User: The target is integration host factor from Actinomycetota.
Target sequence: MSTPSLTELRDDIARLCDDVSSGRVAIQAVFDAVDDESAPLCNNYVYVVKLIERLPNVGKVKARRILSDMSLTERSHLSDLTPEQRSLIIEQVTRS
Starting minibinder: SSSAGESISEEEIEEYFRELERRLRAVIKAFERLRRGEAGAEEFERELEELFRLAIELWERLDRSGRLERYMERILEIVLRGDDLWDA

In silico complex, binder last:
């Protein structure tokens, strides 16, 4: 796998977040792909807060509260999460 | 030229990161002034472009020296914080 440019990686992250916010990609599919060896490189670096804050029933304040309740921060990546934390986040963003 | 001639010391890398952090602080200050109506968007845009230019320079030097994987996350953290302000 070749190393992307910084510009390409930034664009890939932005596109992922847009795809999730628009509903084009389910947030659960992104979270499930963390353990998948074929996942795009950008998934290792996207901040969880950026994936969830634009979801219709979440928003910037709730996204940060969800993370802080789990002792996570705005700088937490998907790979920083335990499987249990990932499940809890998915539950809160898809059911509230 | 030699790929060994393109190497970058850890001390030089850390100097790059110190400069990146300084530029990120300048971006944040420019954003705050923009929000207060004390400056136009041009100052913020200029500061952000300078941050990205330096980040790209470091990224490319690290890639050429085979060290990029080790530092990718640190560079991205700085750049993505700048991108976050741009979207505001």
């Amino acid at each position: 796998m070749s190393t992307p440019s910084l510009t390409e990686l930034r664009d890939d992250i932005a596109r992922l977040c847009d795809d999730v916010s628009s509903g084009r990609v389910a947030i659960q599919a992104v979270f499930d792909a963390v353990d998948d060896e074929s996942a795009p490189l950008c998934n290792n670096y996207v901040y969880v807060v950026k994936l969830i804050e634009r979801l219709p029933n979440v928003g910037k304040v709730k996204a940060r509260r969800i993370l802080s309740d789990m002792s996570l921060t705005e700088r937490s990546h998907l790979s920083d999460l335990t499987p249990e934390q990932r499940s809890l986040i998915i539950e809160q963003v898809t059911r509230s | 030229s030699s790929s060994a001639g393109e190497s970058i010391s850890e001390e030089e890398i850390e100097e790059y990161f110190r400069e990146l952090e300084r530029r990120l602080r300048a971006v944040i200050k420019a954003f705050e002034r923009l929000r207060r109506g004390e400056a136009g968007a041009e100052e913020f845009e200029r500061e952000l472009e300078e941050l990205f230019r330096l980040a790209i320079e470091l990224w490319e030097r690290l890639d050429r020296s085979g060290r990029l994987e080790r530092y990718m996350e640190r560079i991205l953290e700085i750049v993505l914080r700048g991108d976050d302000l741009w979207d505001a």

Model: All structures and binding effects discussed here are inferred by computation, not observed.

User: What does Asp84→Tyr, in the binder's third helix, do?

Model: Computed binding goes up, making this candidate the reference. Asp84 forms a salt bridge with target Lys50, whereas tyrosine lies against both Lys50 and Tyr47. Binder Asp87 takes over the bridge and gains a backbone hydrogen bond with target Lys60, though binder Leu80 leaves Tyr47. The likely benefit is added aromatic packing with the lysine still paired.

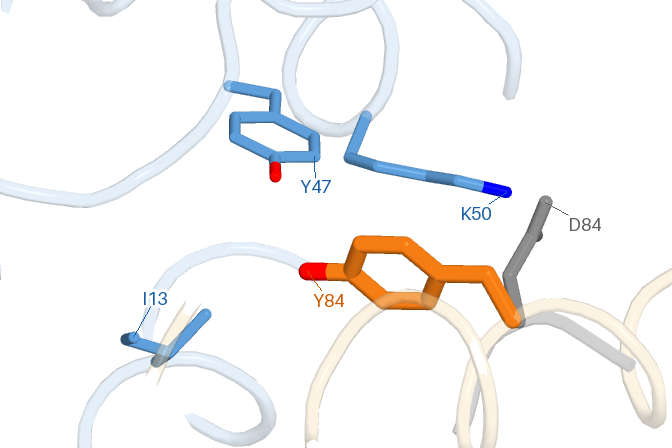
Asp84→Tyr beside target Ile13, Tyr47 and Lys50, with the old side chain gray, the new one orange and target residues blue. The close-ups each come from a single predicted structure, whose polar contacts are dashed; the discussion ignores those that don't recur across predictions.

User: And Arg81→His, in the same helix?

Model: It sends computed binding down. Arg81 sits against the like-charged target Arg75, while histidine only grazes target Tyr47. Easing repulsion should help, but binder Trp59, Glu73 and Asp87 lose contacts with target Ser5, His77 and Lys60, respectively, which may outweigh it.

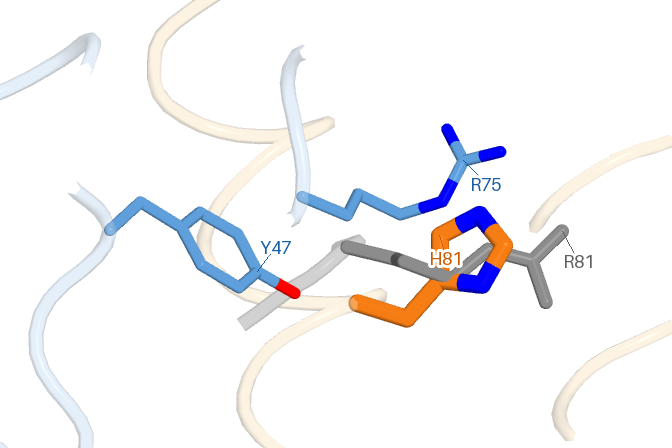
Arg81→His with target Tyr47 and Arg75.

User: What about Ile56→Leu in the second helix, plus Ala88→Val at the tail?

Model: Computed binding holds about level, so the reference stays. Leucine meets target Leu6 more fully than isoleucine does, and Val88 adds a backbone hydrogen bond with target Lys60. These extra contacts bring no clear gain.

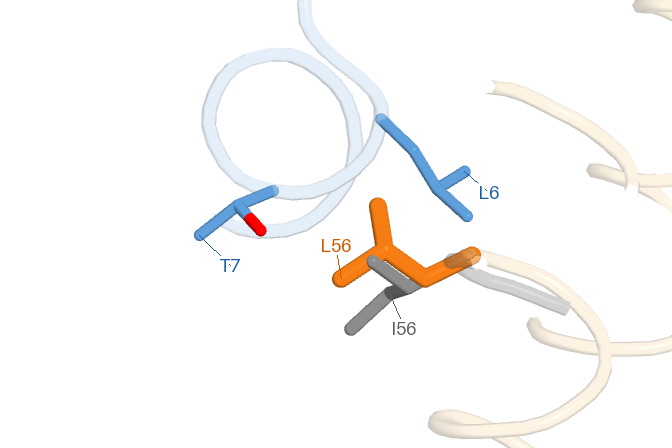
Ile56→Leu with target Leu6 and Thr7.

User: How do Asp87→Leu and Ala88→Glu fare?

Model: Down goes computed binding. Leu87 loses the aspartate's links to target Lys50 and Lys60, and Glu88 merely brushes those lysines. Shifting the acid along the chain apparently fails to replace the salt bridge, though the swaps cannot be separated here.

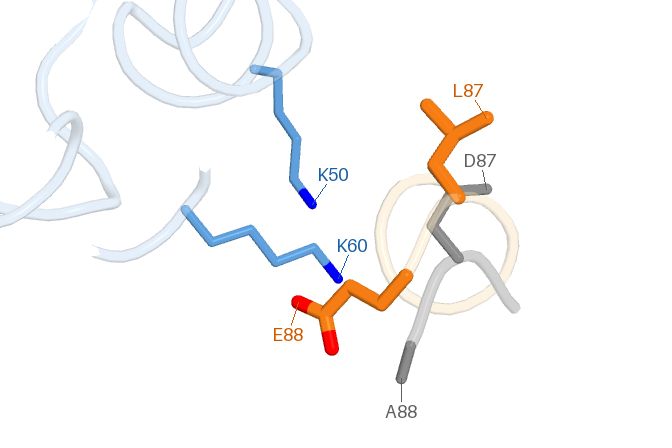
Asp87→Leu and Ala88→Glu with target Lys50 and Lys60.

User: Suppose Met72→Ile, in the third helix, accompanies Arg81→His?

Model: Computed binding goes up, and both swaps enter the reference. Isoleucine keeps methionine's contact with target Tyr45, His81 only skims target Arg75, and binder Ile75 now reaches target Leu6. Since His81 alone is unfavorable, Ile72 appears to make the difference, perhaps because its stiffer, branched side chain seats the helix better.

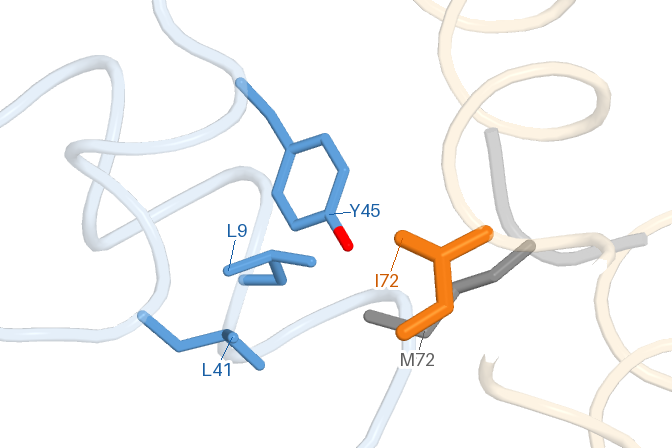
Met72→Ile with target Leu9, Leu41 and Tyr45.

User: What comes of Phe52→Ile and Asp63→Ser in the second helix, with Ala88→Gln?

Model: This candidate takes computed binding down. Ile52 still meets target Arg10, Ser63 gives up a faint contact with target Thr3, and residue 88 shifts from grazing target Lys60 to grazing Lys50 and Arg64. Binder Ile75 also leaves target Leu6. No single swap can be blamed.

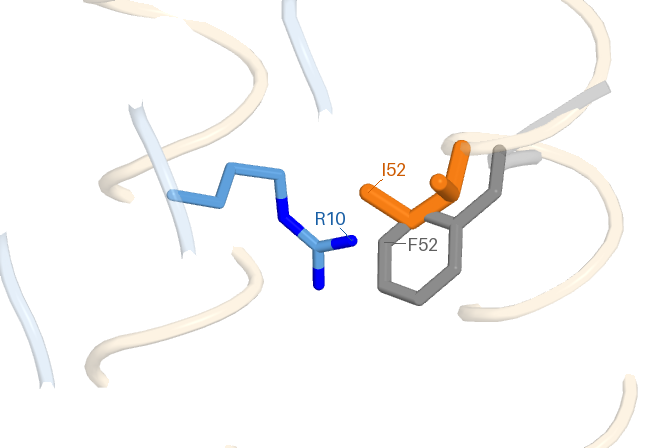
Phe52→Ile with target Arg10.

User: And Asp87→Trp alone?

Model: Computed binding goes down sharply. Tryptophan finds no lasting partner, forfeiting the salt bridge to target Lys50 and the backbone hydrogen bond with Lys60. Together with the leucine candidate, this suggests the acid is worth keeping despite the like-charged target Glu53 nearby.

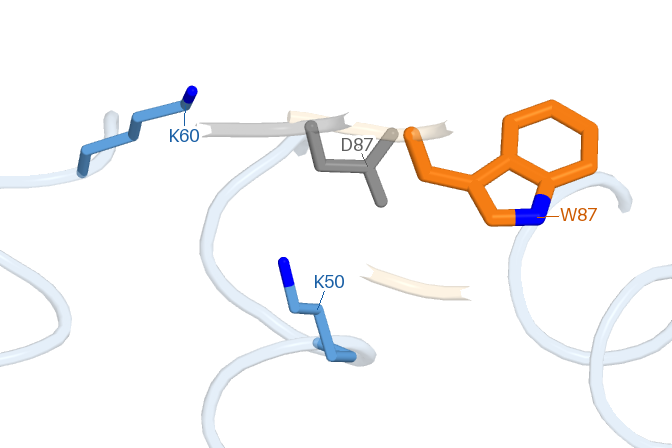
Asp87→Trp with target Lys50 and Lys60.

User: What happens with Ala26→Arg in the first helix, plus Glu73→Pro and Leu80→Ala in the third?

Model: Computed binding goes far down, and the complex cannot be modelled reliably. In the reference, Ala26 is off the interface, Glu73 contacts target Tyr45 and His77, and Leu80 covers target Tyr47. Proline can strain a helix and alanine removes hydrophobic bulk, but this candidate cannot tell those effects apart.

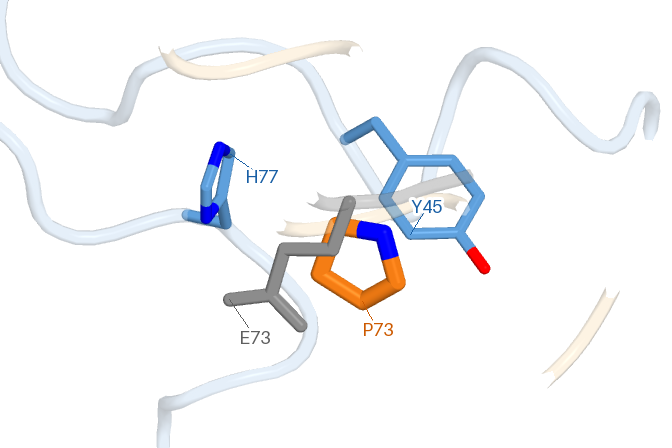
Glu73→Pro with target Tyr45 and His77.

User: What does Ala88→Gln do by itself?

Model: It drives computed binding steeply down. Glutamine trades a light touch on target Lys60 for light touches on Lys50 and Arg64. Binder Asp87 loses its hydrogen bond with Lys60, and binder Glu73 and Ile75 lose packing, while other contacts form. The longer side chain may unsettle the tail, but the contacts hardly explain so large a drop.

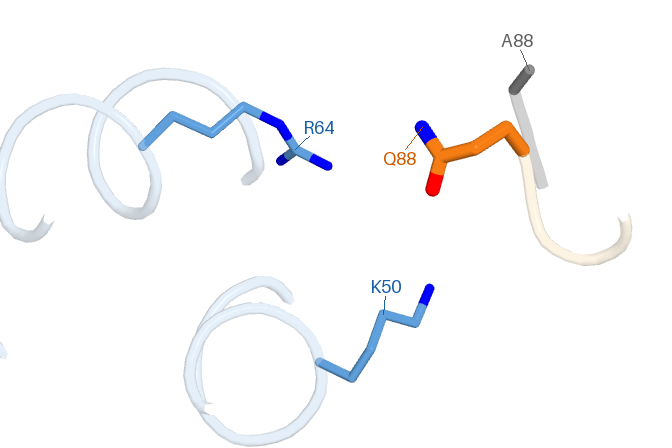
Ala88→Gln with target Lys50 and Arg64.

User: How about Ile72→Val, Leu76→Phe and Val79→Ile, all in the third helix?

Model: Computed binding goes down heavily, with no trustworthy placement of the binder. In the reference, Ile72 meets target Tyr45, Val79 meets target Arg10, and Leu76 nestles among target Leu9, Ile13 and Tyr45. All three stay hydrophobic, so shape is the likely problem, with the individual cause unresolved.

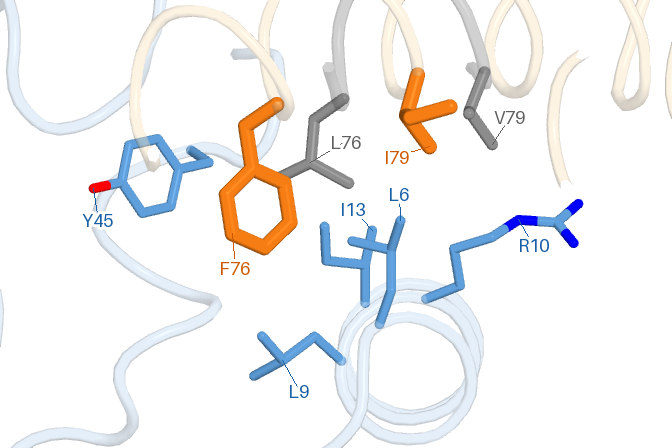
Leu76→Phe and Val79→Ile with target Leu6, Leu9, Arg10, Ile13 and Tyr45.

User: And Leu76→Met with Ala88→Gln?

Model: Computed binding goes down, though less than with Gln88 alone. Methionine keeps target Leu9 and Tyr45 but misses Ile13, and the other changes mirror the lone glutamine swap. A flexible hydrophobic chain may therefore be tolerated at 76.

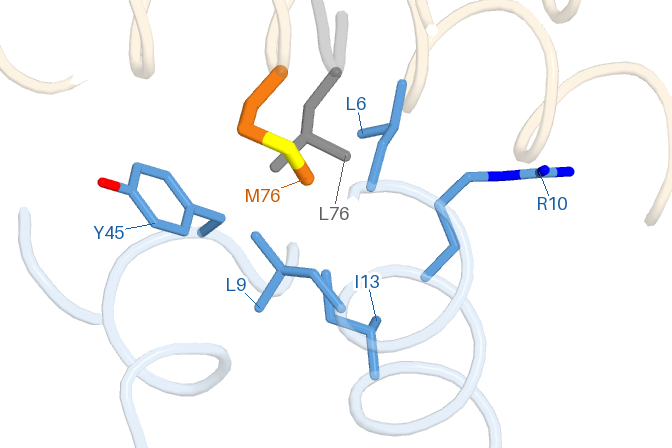
Leu76→Met with target Leu6, Leu9, Arg10, Ile13 and Tyr45.

User: What of Ile56→Thr, Leu76→Lys and Glu77→Arg?

Model: They pull computed binding a long way down and leave the binder's position uncertain. Threonine adds polarity near target Leu6, lysine puts charge where Leu76 meets a hydrophobic patch, and arginine replaces an acid near target Arg75. Any of these could contribute.

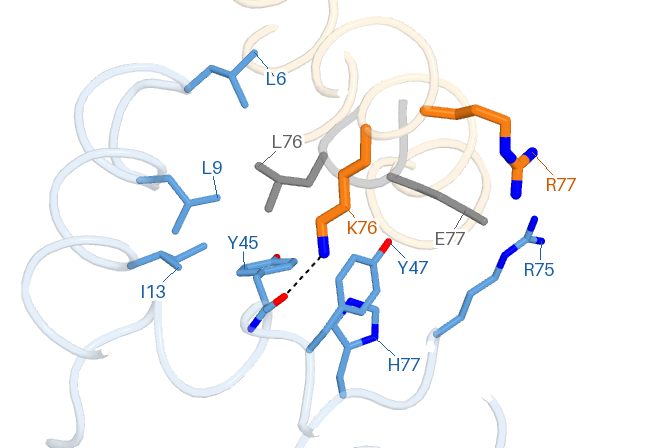
Leu76→Lys and Glu77→Arg with target Leu6, Leu9, Ile13, Tyr45, Tyr47, Arg75 and His77.

User: What is the effect of Tyr84→Trp?

Model: Computed binding goes down markedly. Tryptophan rests against target Tyr47 and Lys50 just as tyrosine does, so the contacts do not explain it. The larger ring system may fit less comfortably.

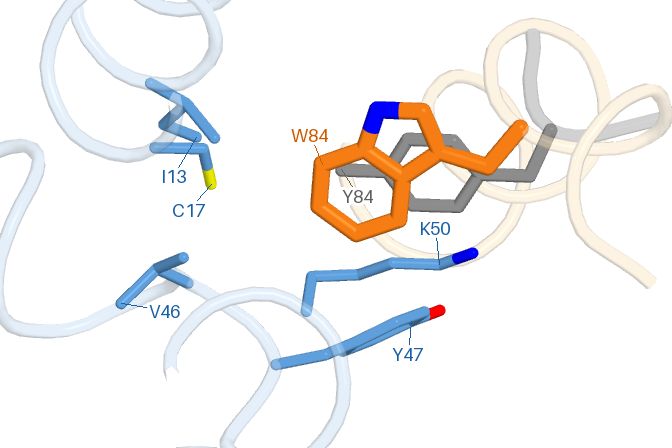
Tyr84→Trp with target Ile13, Cys17, Val46, Tyr47 and Lys50.

User: And Leu76→Phe, Tyr84→Val and Asp87→Ser together?

Model: Again computed binding goes far down, with no dependable model of the complex. The swaps enlarge the residue facing target Leu9 and Ile13, remove the ring beside target Tyr47, and delete the charge paired with target Lys50. Both Phe76 candidates fare badly, but neither isolates it.

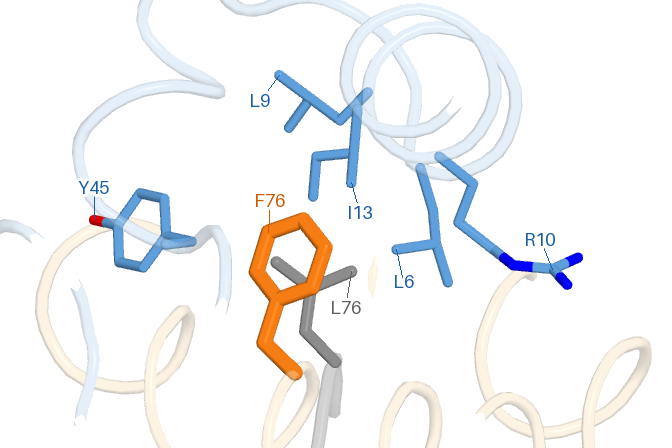
Leu76→Phe with target Leu6, Leu9, Arg10, Ile13 and Tyr45.

User: How does the binder do with Ser7→Thr in its opening loop, Ala26→Arg, and Leu48→His in the second helix?

Model: Computed binding goes up, and all three join the reference. None of the old residues holds a contact with the target, and of the new ones only His48 brushes it, at Arg10. The contacts leave the gain unexplained; an effect on the binder's own fold is possible.

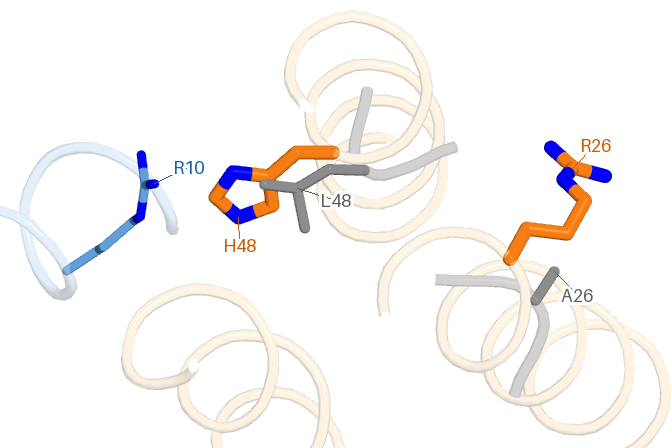
Leu48→His and Ala26→Arg with target Arg10.

User: What about Glu73→Pro alone?

Model: Computed binding is essentially unchanged, and the reference keeps glutamate. Proline retains target Tyr45 but loses His77, so that contact seems dispensable. With Arg26 also tolerated, Leu80→Ala becomes the main suspect in the earlier candidate containing all three, although the reference has since changed.

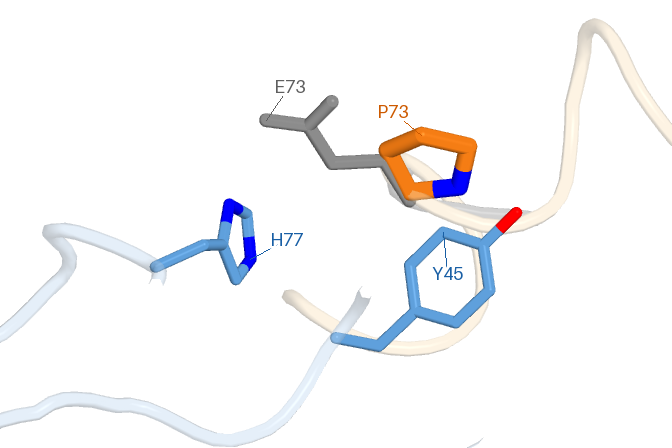
Glu73→Pro with target Tyr45 and His77.

User: Which design is best overall, and what does this target want?

Model: The best carries Ser7→Thr, Ala26→Arg, Leu48→His, Met72→Ile, Arg81→His and Asp84→Tyr. Its computed binding is far above the start, with a confidently modelled interface.

Its sequence: SSSAGETISEEEIEEYFRELERRLRRVIKAFERLRRGEAGAEEFEREHEELFRLAIELWERLDRSGRLERYIERILEIVLHGDYLWDA

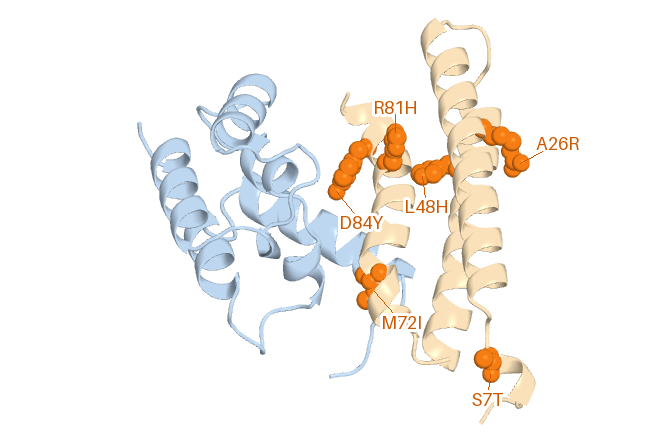
The final complex, with the target pale blue, the binder pale orange and side chains differing from the start as orange spheres.

The predictions favor a hydrophobic face on the binder's second and third helices. Phe52, Ile56, Trp59 and Ile75 gather around target Leu6, with Trp59 also hydrogen bonding to the backbone of target Pro4. Ile72, Leu76 and Leu80 supply medium-sized aliphatic side chains for target Leu9, Ile13, Tyr45 and Tyr47. At binder position 84, tyrosine is preferred to aspartate or tryptophan.

Around that face, they favor acids opposite the target's positive charges: binder Asp87 with Lys50, the best supported, along with Asp83 with Arg10 and Glu77 with Arg75. Binder positions 56 and 73 allow some variation.

They argue against hydrophobic replacements at 87 and glutamine at 88. Phenylalanine or lysine at 76 and alanine at 80 also look risky, though that evidence comes only from combined swaps.